The target is dUTP diphosphatase.

Target sequence: MHLKLKPENESVKSLYENHNSYHEGDSGLDLFTTNDIVIPPKCLSFKIDLQLACEAFVDKSKQGNISYYLYPRSSMGAKTPLRLSNSVGIIDASYRGNLIGIVDNLSDEEYSIPVRTRLFQLCSPNLEPITFQIVNSLSETSRGSGGLGSTG

Starting minibinder: GKKDLENKKLKKAAKKLLMIMHQEARRILNKAEKRIAKGDMSPDEIEKVKIKLRRIVNKAYEIIRRMYQNGVSSKEISELLRLFSEFRNFIKSN

Folding the sequences together gives this model.
């Protein structure tokens, strides 16, 4: 799977330009938190904005988009009271918004997450090797004749 | 719209309440810390202060959790929770 990554700002871009945990051909691309986060005790469906939009392709030829998954990293389940609220995030091939990690805090205490924490990873449907490039824009989500008729 | 304006009013009221609760908790903690520094507090008196602060912090968490359920952003929730971190640290200290 080949990914175009659109960071929201230069701070987020820097996280992926210096992605020390990524090796070419890895089956998962780790994602970073972009700020210090504190989650209330027993809070369900807490949304973490990763400030990163993505577009996925089968390979580097970039012939058509594919859907993909947002998974927890094993360390999130093993070392934190956090759980991914939806078990797995399905990211539609046409989705161009920021990626959102949605978590439950199972602790009776607040949980703090420093900036640059790796809680989530992107995977292809079949765990094929991942490559990525950083871009300034993603393709439009238009599917042909009907969907862009109104400016809204 | 009408619902967005109502939510803004509720958020503003909740934030005011949290600031009042923060001021009360800070006053309680400052008084206790001064007495502890002088050696003027027994373990039982310290525990009574911890119970009082825990009641305030637990109520603040309830308000903050309701604010999240009512559409307040995760970023704002994290910021509001940080206001109470020092009181939680005191409550957990031995």
């Amino acid at each position: 799977m080949h990914l175009k990554l659109k960071p929201e700002n230069e701070s987020v871009k820097s996280l992926y330009e210096n992605h020390n945990s990524y090796h070419e051909g890895d089956s998962g691309l780790d994602l970073f938190t972009t700020n210090d986060i504190v989650i209330p005790p027993k809070c369900l469906s807490f949304k973490i904005d990763l400030q990163l939009a993505c577009e996925a392709f089968v390979d580097k030829s970039k012939q058509g988009n594919i859907s993909y998954y947002l998974y927890p990293r094993s360390s999130m389940g093993a070392k934190t009271p956090l759980r991914l609220s939806n078990s797995v995030g399905i990211i539609d091939a046409s989705y161009r918004g920021n990626l959102i990690g949605i978590v439950d805090n199972l602790s009776d205490e607040e949980y703090s997450i420093p900036v640059r924490t790796r809680l989530f990873q992107l995977c292809s449907p079949n765990l094929e090797p991942i490559t990525f490039q950083i871009v300034n824009s993603l393709s439009e989500t238009s599917r042909g004749s009907g969907g862009l008729g109104s400016t809204g | 719209g009408k619902k967005d304006l109502e939510n803004k009013k509720l958020k503003k009221a909740a934030k005011k309440l949290l600031m009042i609760m923060h001021q009360e908790a800070r006053r309680i903690l400052n008084k206790a810390e001064k007495r502890i520094a002088k050696g003027d507090m027994s373990p039982d008196e310290i525990e009574k202060v911890k119970i009082k602060l825990r009641r305030i912090v637990n109520k603040a968490y309830e308000i903050i959790r309701r604010m999240y359920q009512n559409g307040v952003s995760s970023k704002e929730i994290s910021e509001l929770l940080r206001l109470f971190s020092e009181f939680r640290n005191f409550i957990k200290s031995n």

All structures and outcomes here are computed, with each verdict on binding drawn from scoring a predicted interface rather than from a measurement.

The first step is I64L, in the binder's second helix, and predicted affinity increases sharply. The starting design cannot be placed on the target with confidence, so there are no old contacts to compare. Leu64 only grazes the target's Pro40, too little to explain the gain. Moving the side-chain branch away from the backbone may help the helix form or pack. Leu64 is carried forward.

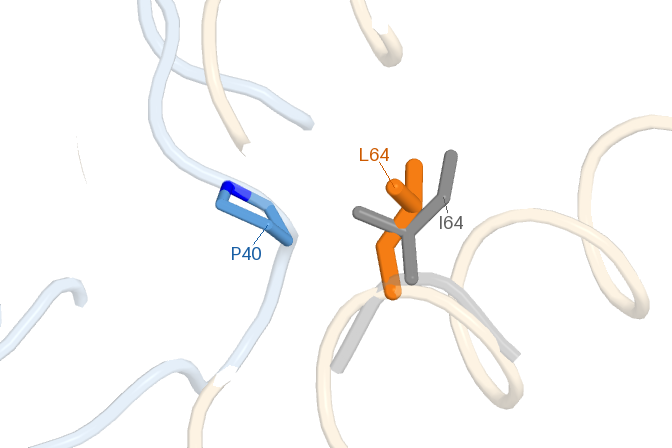
I64L beside the target's Pro40, with the old side chain in gray, the new one in orange and target residues in blue. In every panel, a dashed line is a polar contact in that particular model; the text follows the consensus of the predictions, so the two can differ.

With K92R, in the third helix, computed binding goes down. Lys92 forms a salt bridge with the target's Glu109, whereas Arg92 hardly reaches that residue. The charge is the same, so the larger guanidinium group probably fits this spot less well. Lys92 stays.

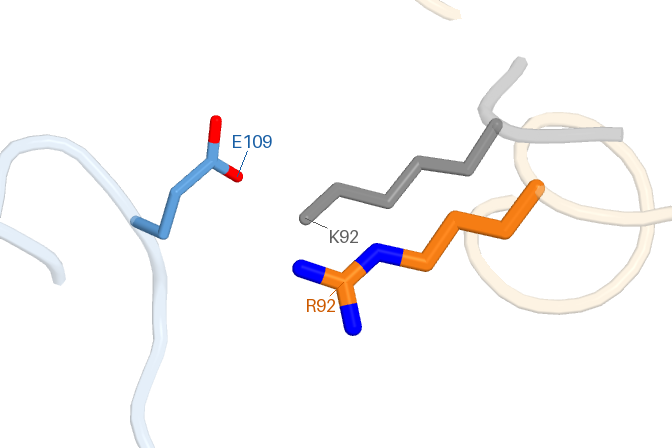
K92R and the target's Glu109.

Next comes R82Y, also in the third helix, which is far inferior by the score. Arg82 donates a hydrogen bond to the backbone of the target's Asp36, while Tyr82 rests against Val38 instead. A bulky, rigid ring may be hard to accommodate beside this strand, though the step cannot separate that from the lost bond. The replacement is dropped.

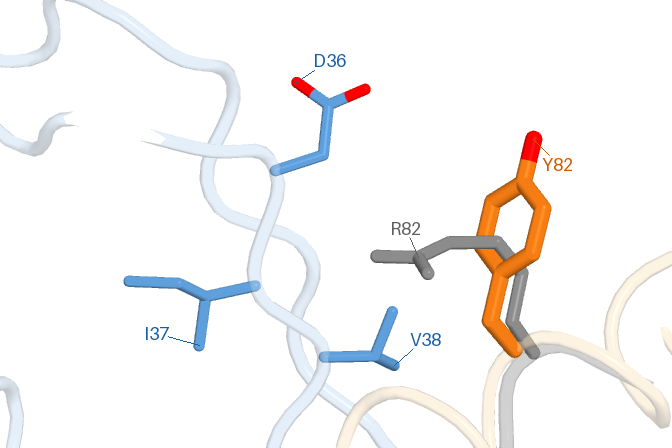
R82Y with the target's Asp36, Ile37 and Val38.

The neighboring replacement L81T is expected to enhance affinity. Leu81 lies against the target's Val38, Ile39 and Pro40. Thr81 keeps Val38 and Pro40 and touches Glu110 in place of Ile39. Elsewhere, the binder's Arg65 gains packing on the target's Lys42, and its Arg88 loses a salt bridge to Glu110. A smaller, partly polar residue may let the helices settle better where a nonpolar patch meets an acidic one. Thr81 joins Leu64 in the best design so far.

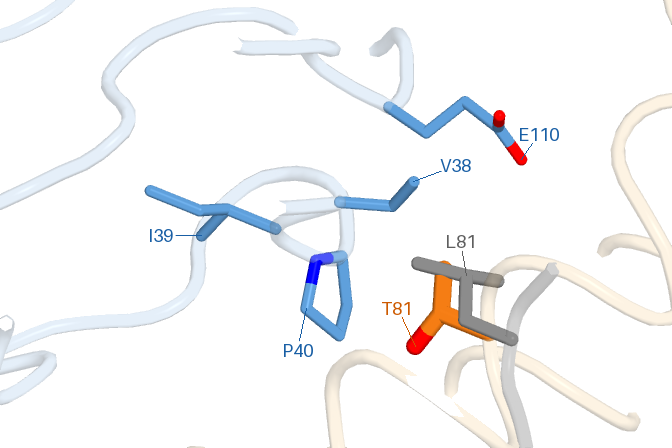
L81T among the target's Val38, Ile39, Pro40 and Glu110.

R88K and K92F are made together near the end of the third helix, and computed binding goes down a long way. Arg88 now pairs with the target's Glu109, while Lys88 pairs with Glu110. Position 92 only brushes Glu109 in this background, whether it is Lys or Phe. The binder's Ser74 also loses its packing on the target's Lys47. Removing a positive charge near these glutamates is a plausible cost, but neither replacement can be blamed alone, and both are discarded.

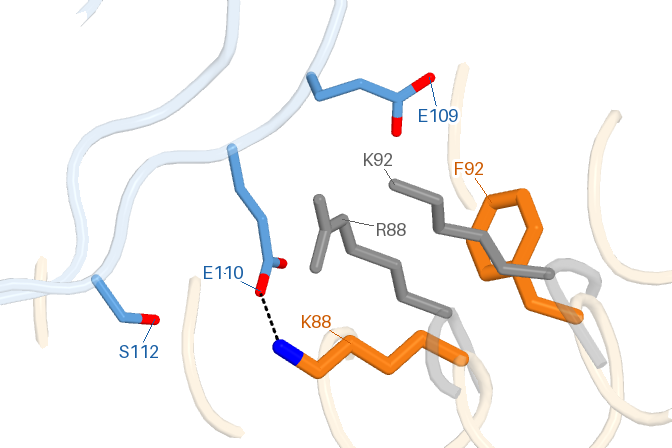
R88K and K92F near the target's Glu109, Glu110 and Ser112.

Y68H, in the second helix, leaves predicted affinity about the same. Tyr68 packs against the target's Cys43, Ser45 and Phe46 and hydrogen-bonds to the backbone of Ser45 and Lys47. His68 keeps the Cys43 contact and bonds to the backbone of Leu44 instead. The binder's Ser78 picks up Phe46, while its Thr81 lets go of Glu110. A smaller polar ring seems able to compensate by finding another backbone partner. With no clear gain, Tyr68 remains.

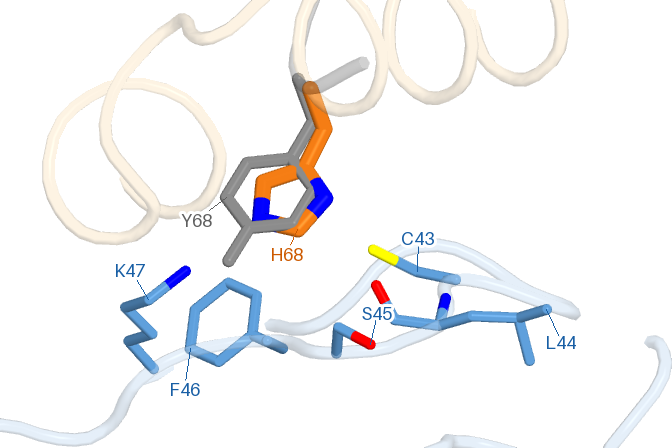
Y68H against the target's Cys43 through Lys47.

After S78E, in the third helix, predicted affinity decreases steeply. Ser78 hydrogen-bonds to the backbone of the target's Val38. Glu78 merely leans on Ile37 and Val38, and the contact between the binder's Thr81 and Glu110 disappears. A short hydroxyl seems suited to this close approach, where a longer side chain brings a charge against nonpolar residues. Ser78 is retained.

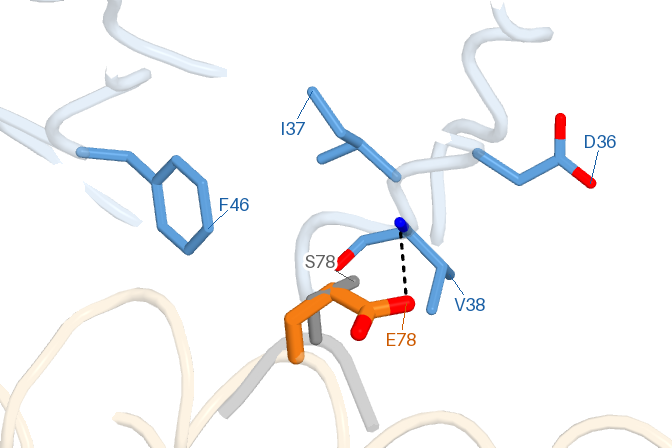
S78E with the target's Asp36, Ile37, Val38 and Phe46.

Y68F is inferior by the score. Phe68 preserves the tyrosine's packing on the target's Cys43, Ser45 and Phe46, but without a hydroxyl it cannot bond to the backbone of Ser45 or Lys47. Contacts also shuffle around Glu110: the binder's Thr81 loses touch, Ser85 trades its hydrogen bond for packing, and Arg88 gains a backbone bond along with packing on Glu109. Set beside the histidine result, this suggests that the ring needs a polar group that reaches the target's backbone. The tyrosine stays.

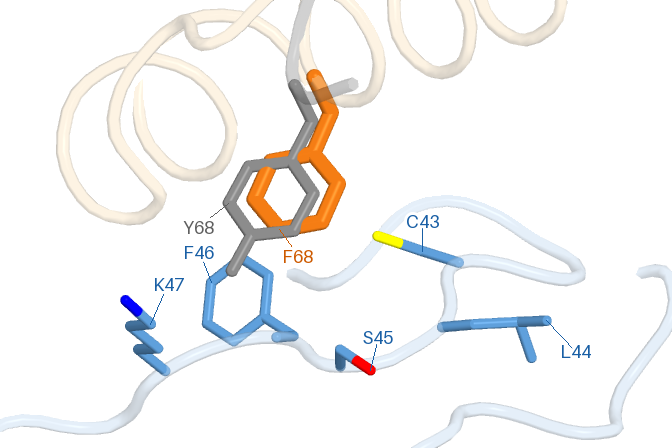
Y68F alongside the target's Cys43 through Lys47.

Pairing Y68R with F84M, in the third helix, is expected to reduce affinity greatly. Arg68 still touches the target's Cys43 and bonds to the backbone of Ser45, but it gives up the ring's wider packing and brings a positive charge close to Lys47. Phe84 only skims Glu110, and Met84 has no lasting target contact. The binder's Ser78 gains Phe46, and its Arg88 gains a salt bridge to Glu110. Charge repulsion is a reasonable suspect, although Met84 could also disturb the binder's own packing. Neither is kept.

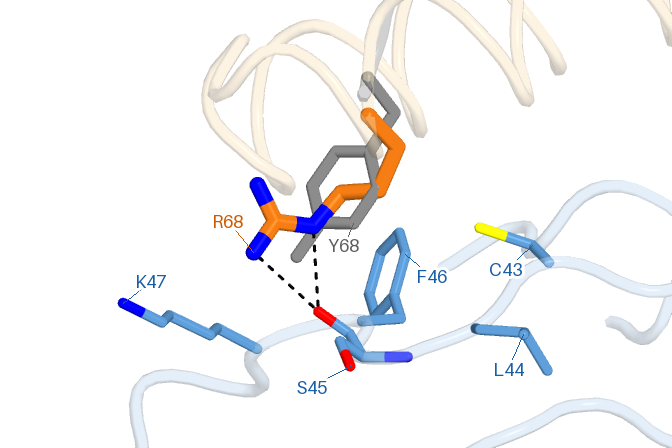
Y68R and the target's stretch from Cys43 to Lys47.

Computed binding goes down heavily with R65F, in the second helix. Arg65 hydrogen-bonds to the backbone of the target's Pro41 and lies along Lys42, whereas Phe65 makes only glancing contact with Lys42. This loop appears to suit a long, flexible donor that can reach a backbone carbonyl, which a phenyl ring cannot replace. Arg65 remains.

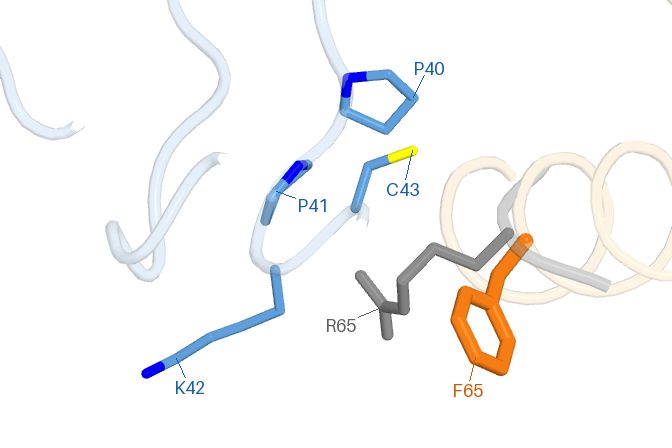
R65F beside the target's Pro40, Pro41, Lys42 and Cys43.

The combination of S78P and R82A is far inferior by the score. Beforehand, Ser78 bonds to the backbone of the target's Val38, and Arg82 bonds to the backbone of Asp36 while packing on Val38. Afterward, the model gives no reliable placement, so new contacts cannot be read. Proline lacks the hydroxyl and tends to distort helices, but this step does not separate its effect from the alanine's. The pair is set aside.

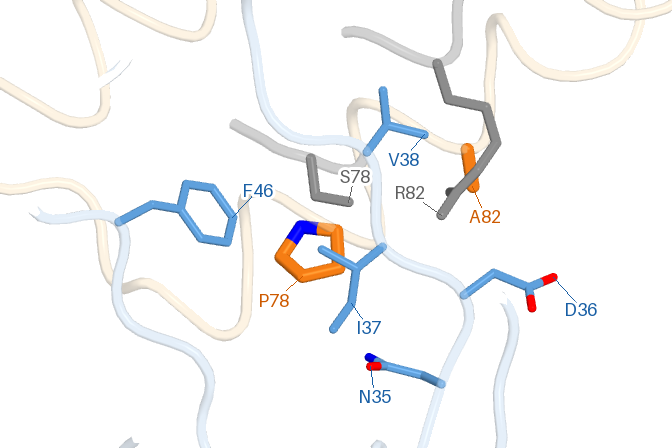
S78P and R82A with the target's Asn35 through Val38 and Phe46.

When K52E, in the second helix, is combined with R82A, predicted affinity increases. Position 52 has no persistent target contact as either Lys or Glu. Ala82 gives up the bond to the target's Asp36 but still packs on Val38, and the binder's Arg54 gains a salt bridge to Glu109. The credit cannot be divided between the replacements. Still, the Asp36 bond is dispensable here, which points toward bulk as the trouble with Tyr82 and toward proline in the previous step. Both replacements enter the best design so far.

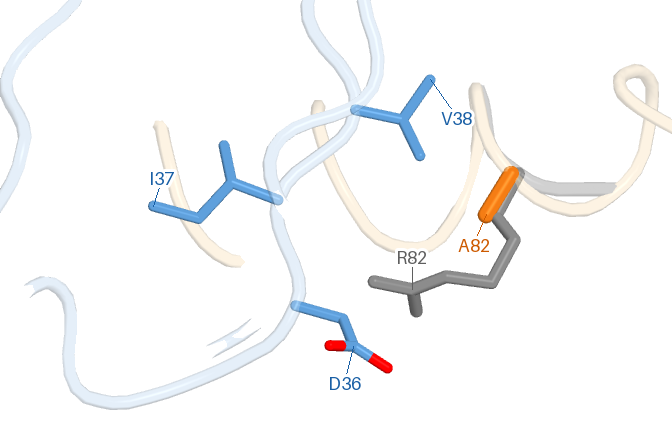
R82A next to the target's Asp36, Ile37 and Val38.

Y68H returns, now with S85K in the third helix, and computed binding goes down. This time His68 touches the target's Cys43 without any backbone bond to replace the tyrosine's. Ser85 hydrogen-bonds to Glu110, whereas Lys85 packs on Val38 and Glu110 and bonds to Ser112. The binder's Ser78 gains Phe46 and its Arg88 gains a salt bridge to Glu110, but Arg54 loses Glu109. The earlier histidine result might implicate Lys85, yet the background and the histidine's contacts both differ, so the cause stays open. Neither is adopted.

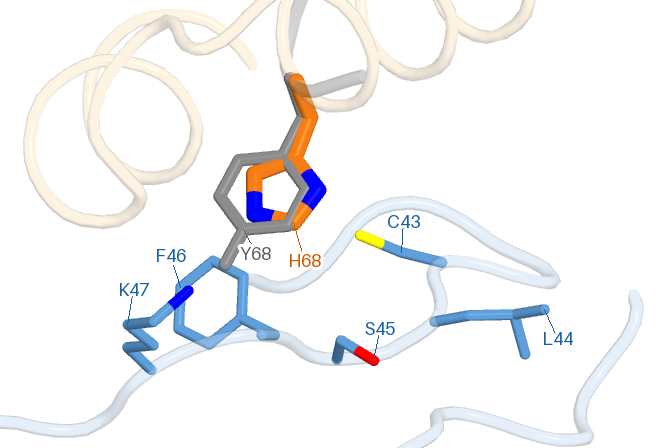
Y68H facing the target's Cys43 through Lys47.

Y61L, in the second helix, is expected to reduce affinity. Tyr61 packs on the target's Pro41 and Glu110 and hydrogen-bonds to the glutamate, while Leu61 keeps only Pro41. The binder also loses the Arg54 salt bridge to Glu109, the Arg65 bond to Pro41 and the Ser85 bond to Glu110, although Ser85 now packs on Glu110 and Arg88 pairs with it. Tyrosine's reach and hydroxyl probably help hold the surrounding polar network in place, and it stays.

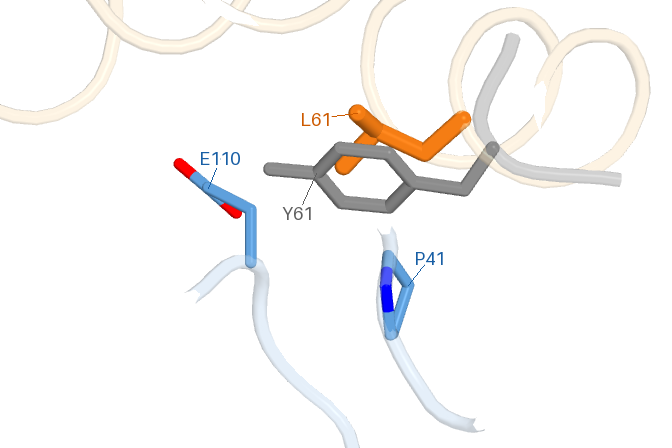
Y61L with the target's Pro41 and Glu110.

For L29G, in the first helix, together with R88A, predicted affinity decreases markedly. Position 29 has no regular target contact before or after. Arg88 forms a salt bridge with the target's Glu109 and packs on Glu110, and Ala88 does neither. The binder shifts on the target, also losing the links from its Arg54 to Glu109 and its Tyr61 to Glu110. Glycine may loosen the helical bundle while alanine removes a charged anchor, but their shares are unknown. Both are dropped.

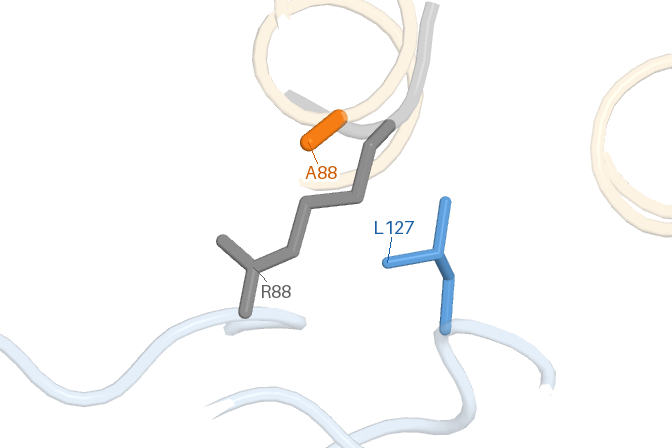
R88A with the target's Leu127, showing the old binder laid onto the new pose.

With N58D, in the second helix, computed binding is essentially unchanged. Neither Asn58 nor Asp58 keeps in contact with the target, which plausibly explains why the added charge matters little. Asn58 is left in place.

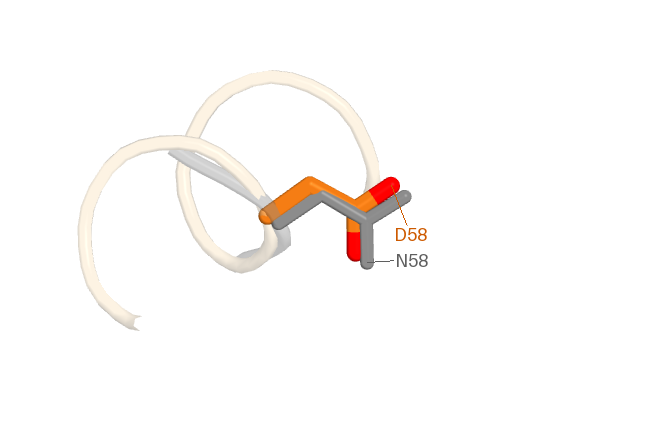
N58D, with no target residue close enough to be drawn.

The best design overall carries K52E, I64L, L81T and R82A. It is far superior to the start by the score, and its interface is predicted with confidence.

Final sequence: GKKDLENKKLKKAAKKLLMIMHQEARRILNKAEKRIAKGDMSPDEIEKVKIELRRIVNKAYEILRRMYQNGVSSKEISELTALFSEFRNFIKSN

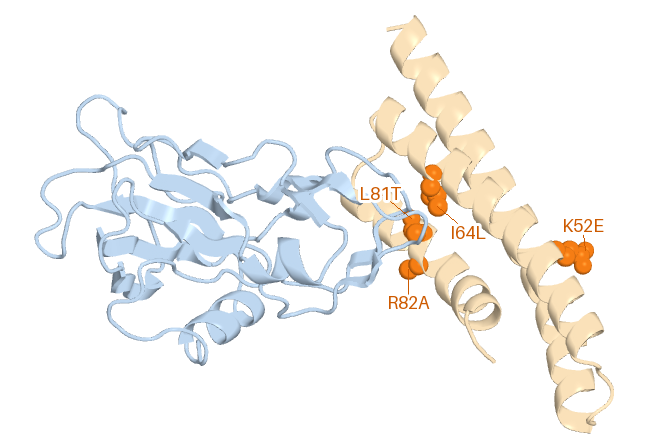
The final complex, with the target in pale blue, the binder in pale orange and side chains that differ from the start as orange spheres.

For this target, the predictions favor a binder whose second and third helices combine close packing with hydrogen bonds to exposed backbone. Along the target's Pro41 to Lys47, they favor a long donor such as the binder's Arg65 and a polar aromatic at position 68, preferably tyrosine. The binder's Ser74 adds packing on Phe46 and a backbone bond to Lys47, while Ile77 covers Pro40 and Phe46. Facing the target's Val38, small side chains are preferred, as in Ser78, Thr81 and Ala82. The acidic Glu109 and Glu110 are met by positive charges from the binder's Arg54, Arg88 and Lys92 and by hydroxyls from Tyr61 and Ser85. Leucine is favored over isoleucine at binder position 64, though direct contacts do not explain why.

The predictions disfavor a bulky ring at binder position 82, glutamate or probably proline at 78, arginine at 92, and purely hydrophobic substitutes at 61, 65 or 68. Less certainly, since these changes came in pairs, they argue against placing a positive charge near the target's Lys47 or stripping one away from Glu109.